Client: The target is a Cro/C1-type HTH DNA-binding domain protein: MYHVDVNKLNGKIAERNTTKEALADAIGINRSTFYRRLKTSTLTIRDIHGICKELSLTANEAVEIFLAA

The starting antibody Fv, numbered sequentially along each chain (H: heavy, L: light, target residues unprefixed), is: VH: EVQLQQSGAELVKPGASVKISCKASGYTFTSSDMNWVKQSRGKSLEWIGYIYPRRDSTNYNQRFKGKATLTVDKSSSTAYIQLNSLTSEDSAVYYCARQPDDEDPALDYWGQGTSVTVSS VL: DIVMTQTTSSLSASLGDRVTISCRASQDIEDDLNWYQQKPDGTVKLLLYYASTLQSGVPSRFSGSGSGTDYSLTISNLEPEDIATYYCQQSDLQPWTFGGGTKLEIK

Predicted starting complex, target first:
């Protein structure tokens, strides 16, 4: 079963000099919604596409973050 | 007891500006988003945007960018909306509403509303 | 923008009745659906959030159900204080949007 590697995601957020709150706003969802979806592993496909675009993730980075085993 | 107390009704001329206050009490002002909602007469509710007082960060409905400006005064626990270049389409009741800092965004407490009437 | 539709703009019911108010979203909103009550004097209260979670202090005769695009608010044992307009609102994608409202009258 796949899950989100929150540690790698946090690392990319820090590397891009931004915050989870700013990322949530950029992808069109409230920060509380973003935190809940991370905690419960319920990010939507729309959320993931937005995160990849905002953080300029490569395909390999996206796999490592969003398709972690 | 969370309370949001808004300033009184406004009667203004077209082209003017108005600033509505929303004084918050009963909670930690900086821990929650303050939202603003417009209700035109006989119509549904429109979300204008929110301000997060801890970071002074705002998020606007694109429809209200340029019309509305959201600010806060943390020392008085007061949120403000300023409406510019008023027209008759801006005549409405404006509400402030709190969104608590939890996992489910909802507007759990509302101010009493402030009526703005734009008349020639 | 996500369009929220309440097809019933007004309804009339008797005290003690059970009523259901429907709300439909133009796309899946992931249960991020809230219900508000606006009294005739303009007072607004949150009733339910996340589709079915009852707000603190709200009577248990209010309940919510639904998922995806279709949601409902049910009010059991109608009381005179339930005269109000009921709005659904999605908080899934900004801009947040409201339904057109359903005005409840008690005959």
């Amino acid at each position: 079963m796949y899950h989100v590697d929150v540690n790698k995601l946090n690392g990319k957020i820090a590397e891009r000099n931004t915050t989870k709150e700013a990322l949530a706003d950029a992808i069109g969802i409230n920060r509380s919604t973003f935190y809940r979806r991370l905690k419960t592993s319920t990010l939507t496909i729309r959320d993931i596409h937005g995160i990849c675009k905002e953080l300029s993730l490569t395909a390999n980075e996206a796999v490592e973050i969003f398709l972690a085993a | 007891e969370v309370q949001l107390q808004q300033s009184g009704a406004e009667l203004v001329k077209p082209g003017a500006s108005v600033k509505i206050s929303c004084k918050a009490s009963g909670y930690t002002f900086t821990s929650s988003d303050m939202n603003w909602v417009k209700q035109s007469r006989g119509k549904s509710l429109e979300w204008i945007g929110y301000i997060y007082p801890r970071r002074d960060s705002t998020n606007y409905n694109q429809r209200f960018k340029g019309k509305a400006t959201l600010t806060v005064d943390k020392s008085s626990s007061t949120a403000y909306i300023q409406l510019n270049s008023l027209t008759s389409e801006d005549s409405a009741v404006y509400y402030c509403a709190r969104q608590p800092d939890d996992e489910d965004p909802a507007l759990d407490y509302w101010g009493q509303g402030t009526s703005v009437t734009v008349s020639s | 923008d996500i369009v929220m539709t309440q097809t019933t703009s007004s309804l009339s019911a008797s005290l003690g009745d059970r009523v259901t108010i429907s709300c439909r979203a133009s796309q899946d909103i992931e249960d991020d659906l809230n219900w508000y009550q606006q009294k005739p004097d303009g007072t607004v209260k949150l009733l339910l959030y996340y589709a079915s979670t009852l707000q603190s202090g709200v009577p248990s005769r209010f309940s919510g159900s639904g998922s995806g695009t279709d949601y409902s608010l049910t009010i059991s044992n109608l009381e005179p204080e339930d005269i109000a307009t009921y709005y659904c609102q999605q908080s899934d994608l900004q801009p947040w949007t409201f339904g057109g409202g359903t005005k409840l009258e008690i005959k």

Consultant: All structures and binding outcomes here are computed predictions, and none has been measured.

Client: Would H:D102T + L:E30A likely compromise the binder's hold?

Consultant: Unlikely; the predicted hold tightens, so this becomes the working design. H:T102 keeps the backbone hydrogen bond to S32, while L:A30 only grazes R37 and T44, where the glutamate rested against T44. H:D33 loses its hydrogen bond to N30, and H:D101 its salt bridge to R31. These contacts don't explain the gain.

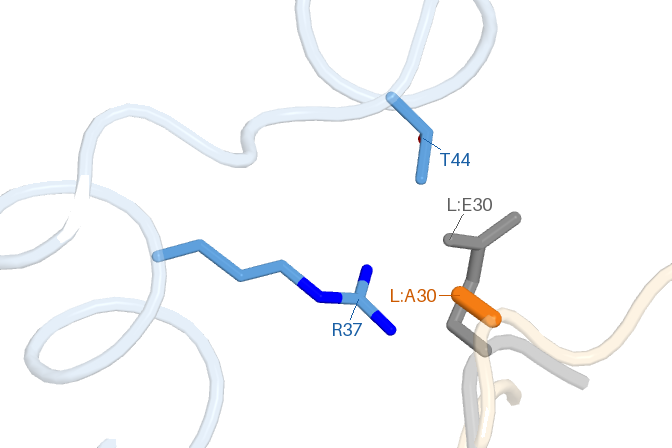
L:E30A beside R37 and T44, with the old side chain gray, the new one orange and target residues blue. In every panel, a dashed line is a polar contact in that particular model; only those that persist from model to model count as bonds in the text.

Client: Is it a worse binder after H:S57D + L:S91K?

Consultant: Yes, it is predicted to bind far worse. The serines only brush E21 and T33, respectively, and the variant has no reliable pose. Repulsion is plausible, with an acid placed near E21 and a lysine facing an arginine-rich surface.

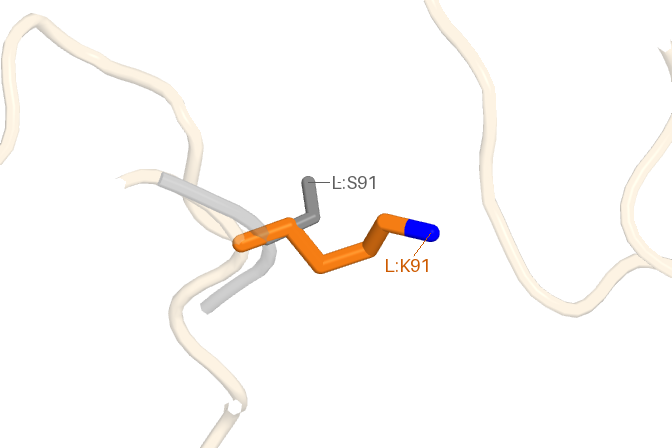
L:S91K, with no target residue close enough to draw.

Client: Verdict on H:E103S + L:D92S?

Consultant: Strongly detrimental, by prediction. H:S103 retains the contacts with R36 but loses the salt bridge to K39. L:S92 trades salt bridges to R37 and R46, and a backbone hydrogen bond to R46, for a hydrogen bond to R37. Neutral serines probably serve these positive residues poorly.

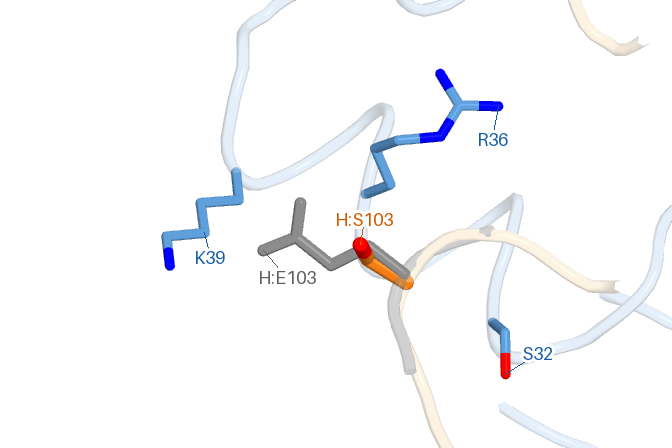
H:E103S with S32, R36 and K39.

Client: Is H:D33H + H:P105H an upgrade?

Consultant: No, a large predicted downgrade, with no dependable placement on the target. In the working design, H:D33 pairs with R31 and H:P105 sits against N30. The histidines remove a negative charge and a loop-stiffening proline, and either loss could matter.

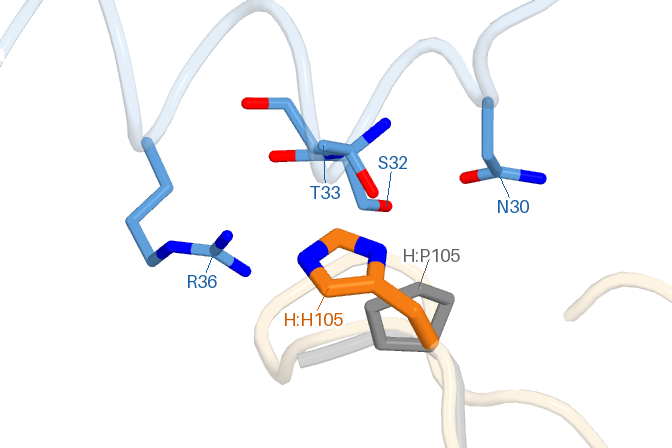
H:P105H laid onto the earlier pose, near N30, S32, T33 and R36.

Client: Would H:Y52I + H:R55K weaken the hold?

Consultant: Unlikely; the modelled hold stays about the same, and the working design is unchanged. Isoleucine lies against R31 as tyrosine did, and lysine preserves the salt bridge to E21, so both seem adequate stand-ins.

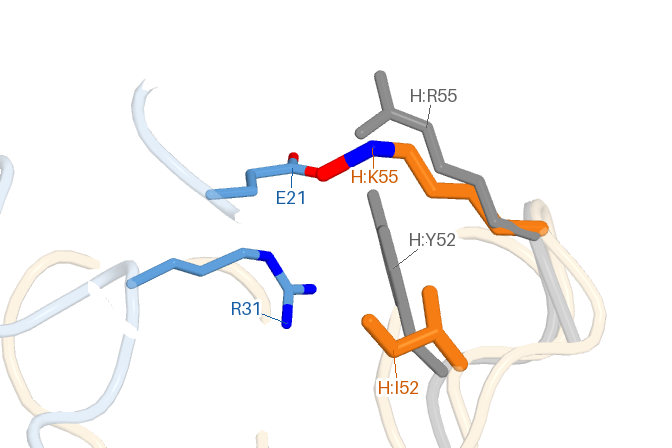
H:Y52I + H:R55K with E21 and R31.

Client: Does H:R55K + H:D104Y bind worse than the working design?

Consultant: No, it is predicted to bind better, and both substitutions carry forward. H:K55 still pairs with E21. H:Y104 replaces a salt bridge to R36 with packing, while L:Y50 loses its close contact with that arginine. An aromatic ring can suit arginine's flat charged group, though this design doesn't isolate the tyrosine's contribution.

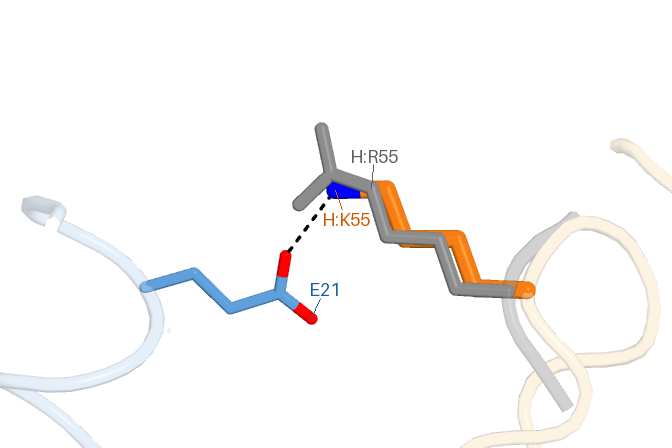
H:R55K beside E21.

Client: What is the verdict on H:E103W + L:Y50E + L:L93D?

Consultant: Highly detrimental in the model, which finds no convincing pose. Tryptophan cannot reproduce the salt bridge from H:E103 to K39, and aspartate lacks the nonpolar surface that L:L93 sets against G28 and R46. L:Y50 only skims R36 beforehand. The three effects can't be separated.

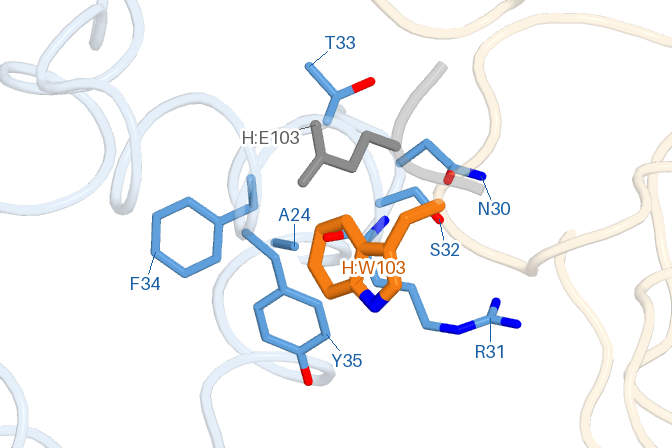
H:E103W laid onto the earlier pose, near A24 and the stretch from N30 to Y35.

Client: Would L:A30T + L:Y50W + L:W96L be an upgrade?

Consultant: No, a steep computed downgrade. Locally, L:T30 gains hydrogen bonds to R36 and R37, L:W50 settles against R36, and L:L96 still meets N30. In the heavy chain, H:Y50 gains contacts with D25 and R31, but H:Y52 loses its packing against R31, H:K55 its salt bridge to E21, and H:Q99 its hydrogen bond to N30. That rearrangement may outweigh the gains.

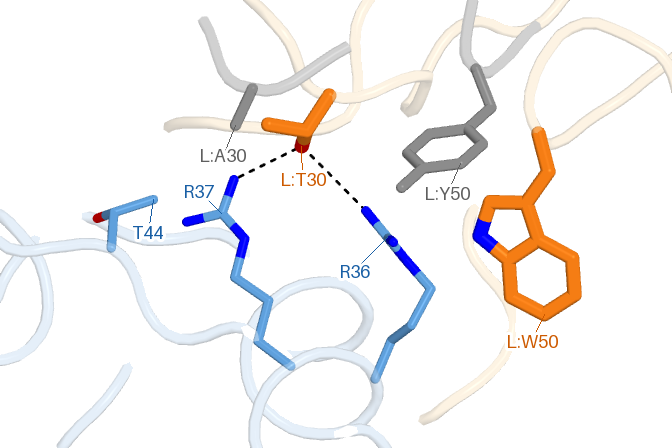
L:A30T + L:Y50W with R36, R37 and T44.

Client: Is H:Y52Q + H:P100K + H:T102D likely to compromise the hold?

Consultant: No, the hold is expected to tighten, and all three enter the working design. H:Q52 stays against R31 and adds a hydrogen bond to E21, which glutamine's amide is well suited to donate. H:K100, like the proline, has no steady target contact, and the restored H:D102 keeps the backbone bond to S32. L:Y50 regains its packing with R36, while H:N59 loses a hydrogen bond to D25. The new bond to E21 may help, but no single substitution can take the credit.

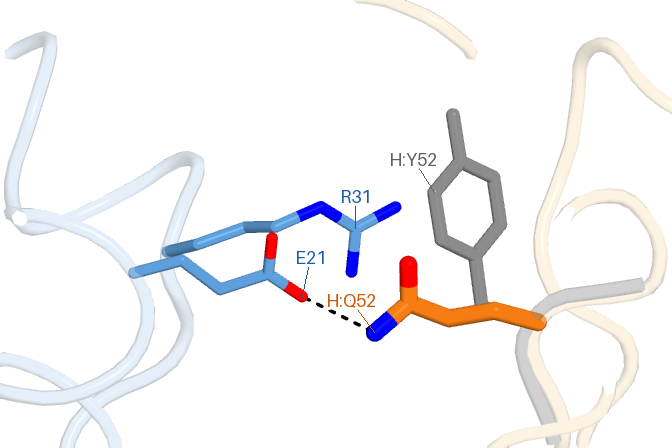
H:Y52Q with E21 and R31.

Client: Is the binder worse after H:Q52R + H:Y104D + L:Q94Y?

Consultant: Yes, predicted binding is worse. H:R52 forms a salt bridge to E21 but brings its positive charge close to R31. H:D104 swaps packing against R36 for a salt bridge, and H:E103 also loses its packing there. L:Y94 keeps the backbone bond to G28 and adds contacts from G28 to N30, while the heavy chain gains hydrogen bonds to S32. Repulsion and looser packing around R36 may cost more than these additions supply.

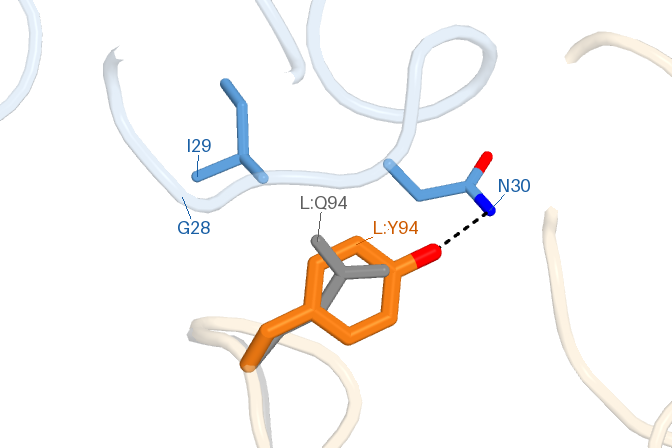
L:Q94Y with G28, I29 and N30.

Client: Your verdict on H:D33L + L:L93Q?

Consultant: Severely detrimental by prediction, with no trustworthy pose. Leucine cannot form the salt bridge from H:D33 to R31, and glutamine puts a polar group where L:L93 rests against G28 and R46. Both positions also change in earlier designs that fare badly, though never alone.

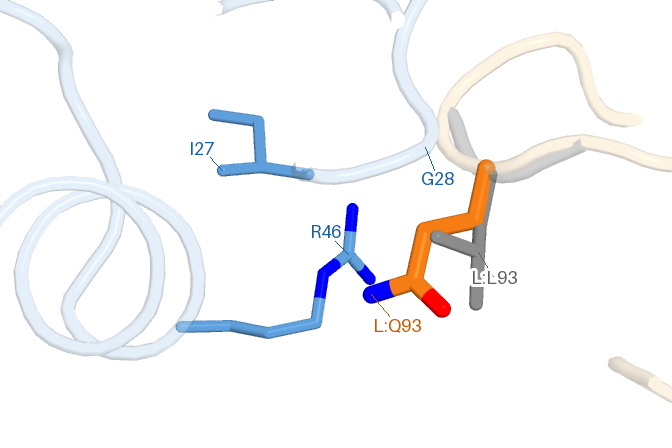
L:L93Q laid onto the earlier pose, near I27, G28 and R46.

Client: Is L:Y50Q + L:L93I an upgrade?

Consultant: No, a predicted downgrade. L:Q50 hardly reaches R36, which the tyrosine lay against, and L:I93 keeps the packing with R46 but loses G28. Side-chain shape appears to matter, since even leucine's isomer covers this patch differently.

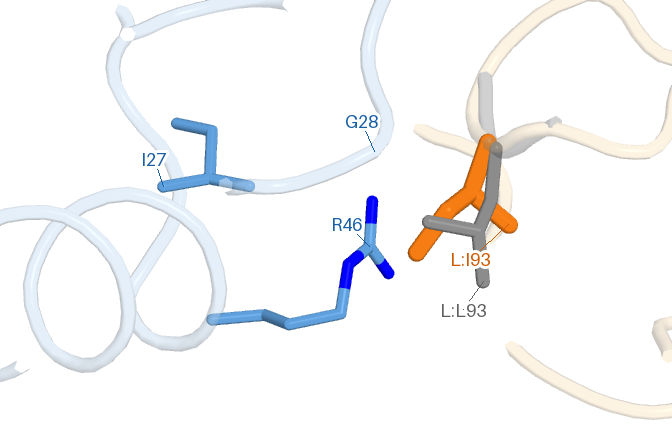
L:L93I with I27, G28 and R46.

Client: Would L:Y50R + L:S91G + L:D92E loosen the hold?

Consultant: Yes, the predicted hold is far weaker, and no pose is reliable. Arginine would put positive charge where L:Y50 meets R36. Glutamate keeps the charge of L:D92, but its extra length may misalign the bridges to R37 and R46. Glycine replaces a serine that just brushes T33, and could make the loop more flexible.

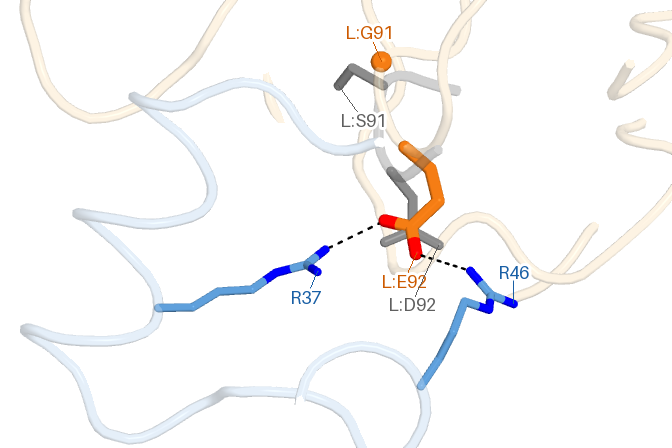
L:D92E + L:S91G with R37 and R46.

Client: Does H:Y50K + L:Y50K make a worse binder?

Consultant: Yes, far worse in the prediction, which cannot place it with confidence. H:Y50 lightly touches D25, N30 and R31, and L:Y50 leans on R36. Each substitution removes a ring and adds positive charge near a target arginine, so repulsion is a reasonable guess.

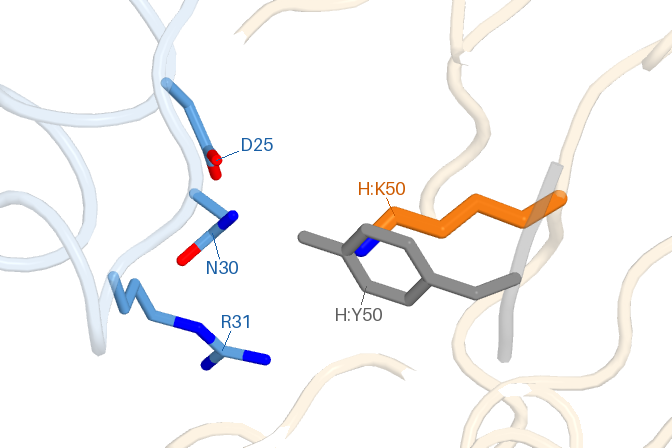
H:Y50K with D25, N30 and R31.

Client: Verdict on H:K55R + L:Q94Y?

Consultant: Neutral, as computed, so neither is kept. H:R55 maintains the salt bridge to E21 and adds packing there. L:Y94 retains the backbone bond to G28, lies along G28, I29 and N30, and hydrogen-bonds to N30. Extra contacts evidently need not improve predicted binding.

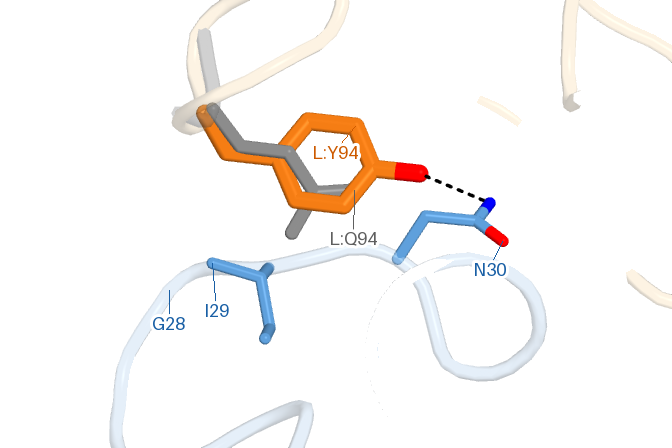
L:Q94Y beside G28, I29 and N30.

Client: Which design is best overall?

Consultant: The one carrying H:Y52Q + H:R55K + H:P100K + H:D104Y + L:E30A. It has a confidently modelled interface and is predicted to bind far better than the start: VH: EVQLQQSGAELVKPGASVKISCKASGYTFTSSDMNWVKQSRGKSLEWIGYIQPRKDSTNYNQRFKGKATLTVDKSSSTAYIQLNSLTSEDSAVYYCARQKDDEYPALDYWGQGTSVTVSS VL: DIVMTQTTSSLSASLGDRVTISCRASQDIADDLNWYQQKPDGTVKLLLYYASTLQSGVPSRFSGSGSGTDYSLTISNLEPEDIATYYCQQSDLQPWTFGGGTKLEIK

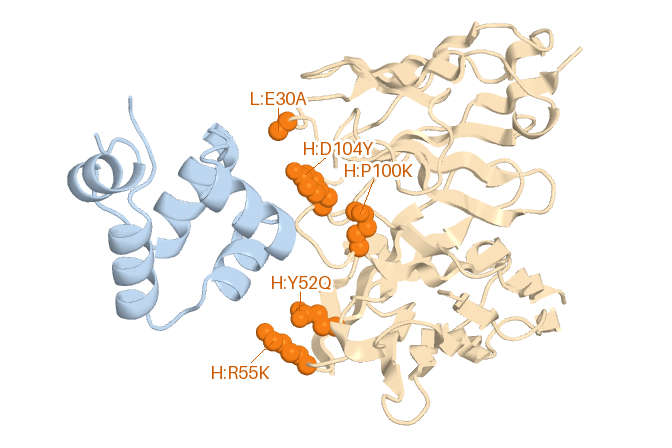
The final complex, with the target pale blue, the binder pale orange and side chains that differ from the start as orange spheres.

Client: What does this target want from a binder?

Consultant: The predictions favor acids facing its basic residues: H:D33 at R31, H:E103 at K39, L:D32 at R36 and R37, and L:D92 at R37 and R46. Its acidic E21 suits lysine or arginine at H:55, alongside neutral H:Q52, which also rests against R31.

They also favor tyrosines at H:104 and L:50 around R36, leucine at L:93 against G28 and R46, and H:P105 and L:W96 against N30, which H:Q99 hydrogen-bonds. H:102 and L:94 bond through their backbones and seem more tolerant.

Because every design combines substitutions, these preferences are inferences. The predictions argue against removing the acids at H:33, H:103 and L:92, reshaping the packing residues at L:50, L:93, L:96 and H:105, or placing positive charge beside R31 or R36.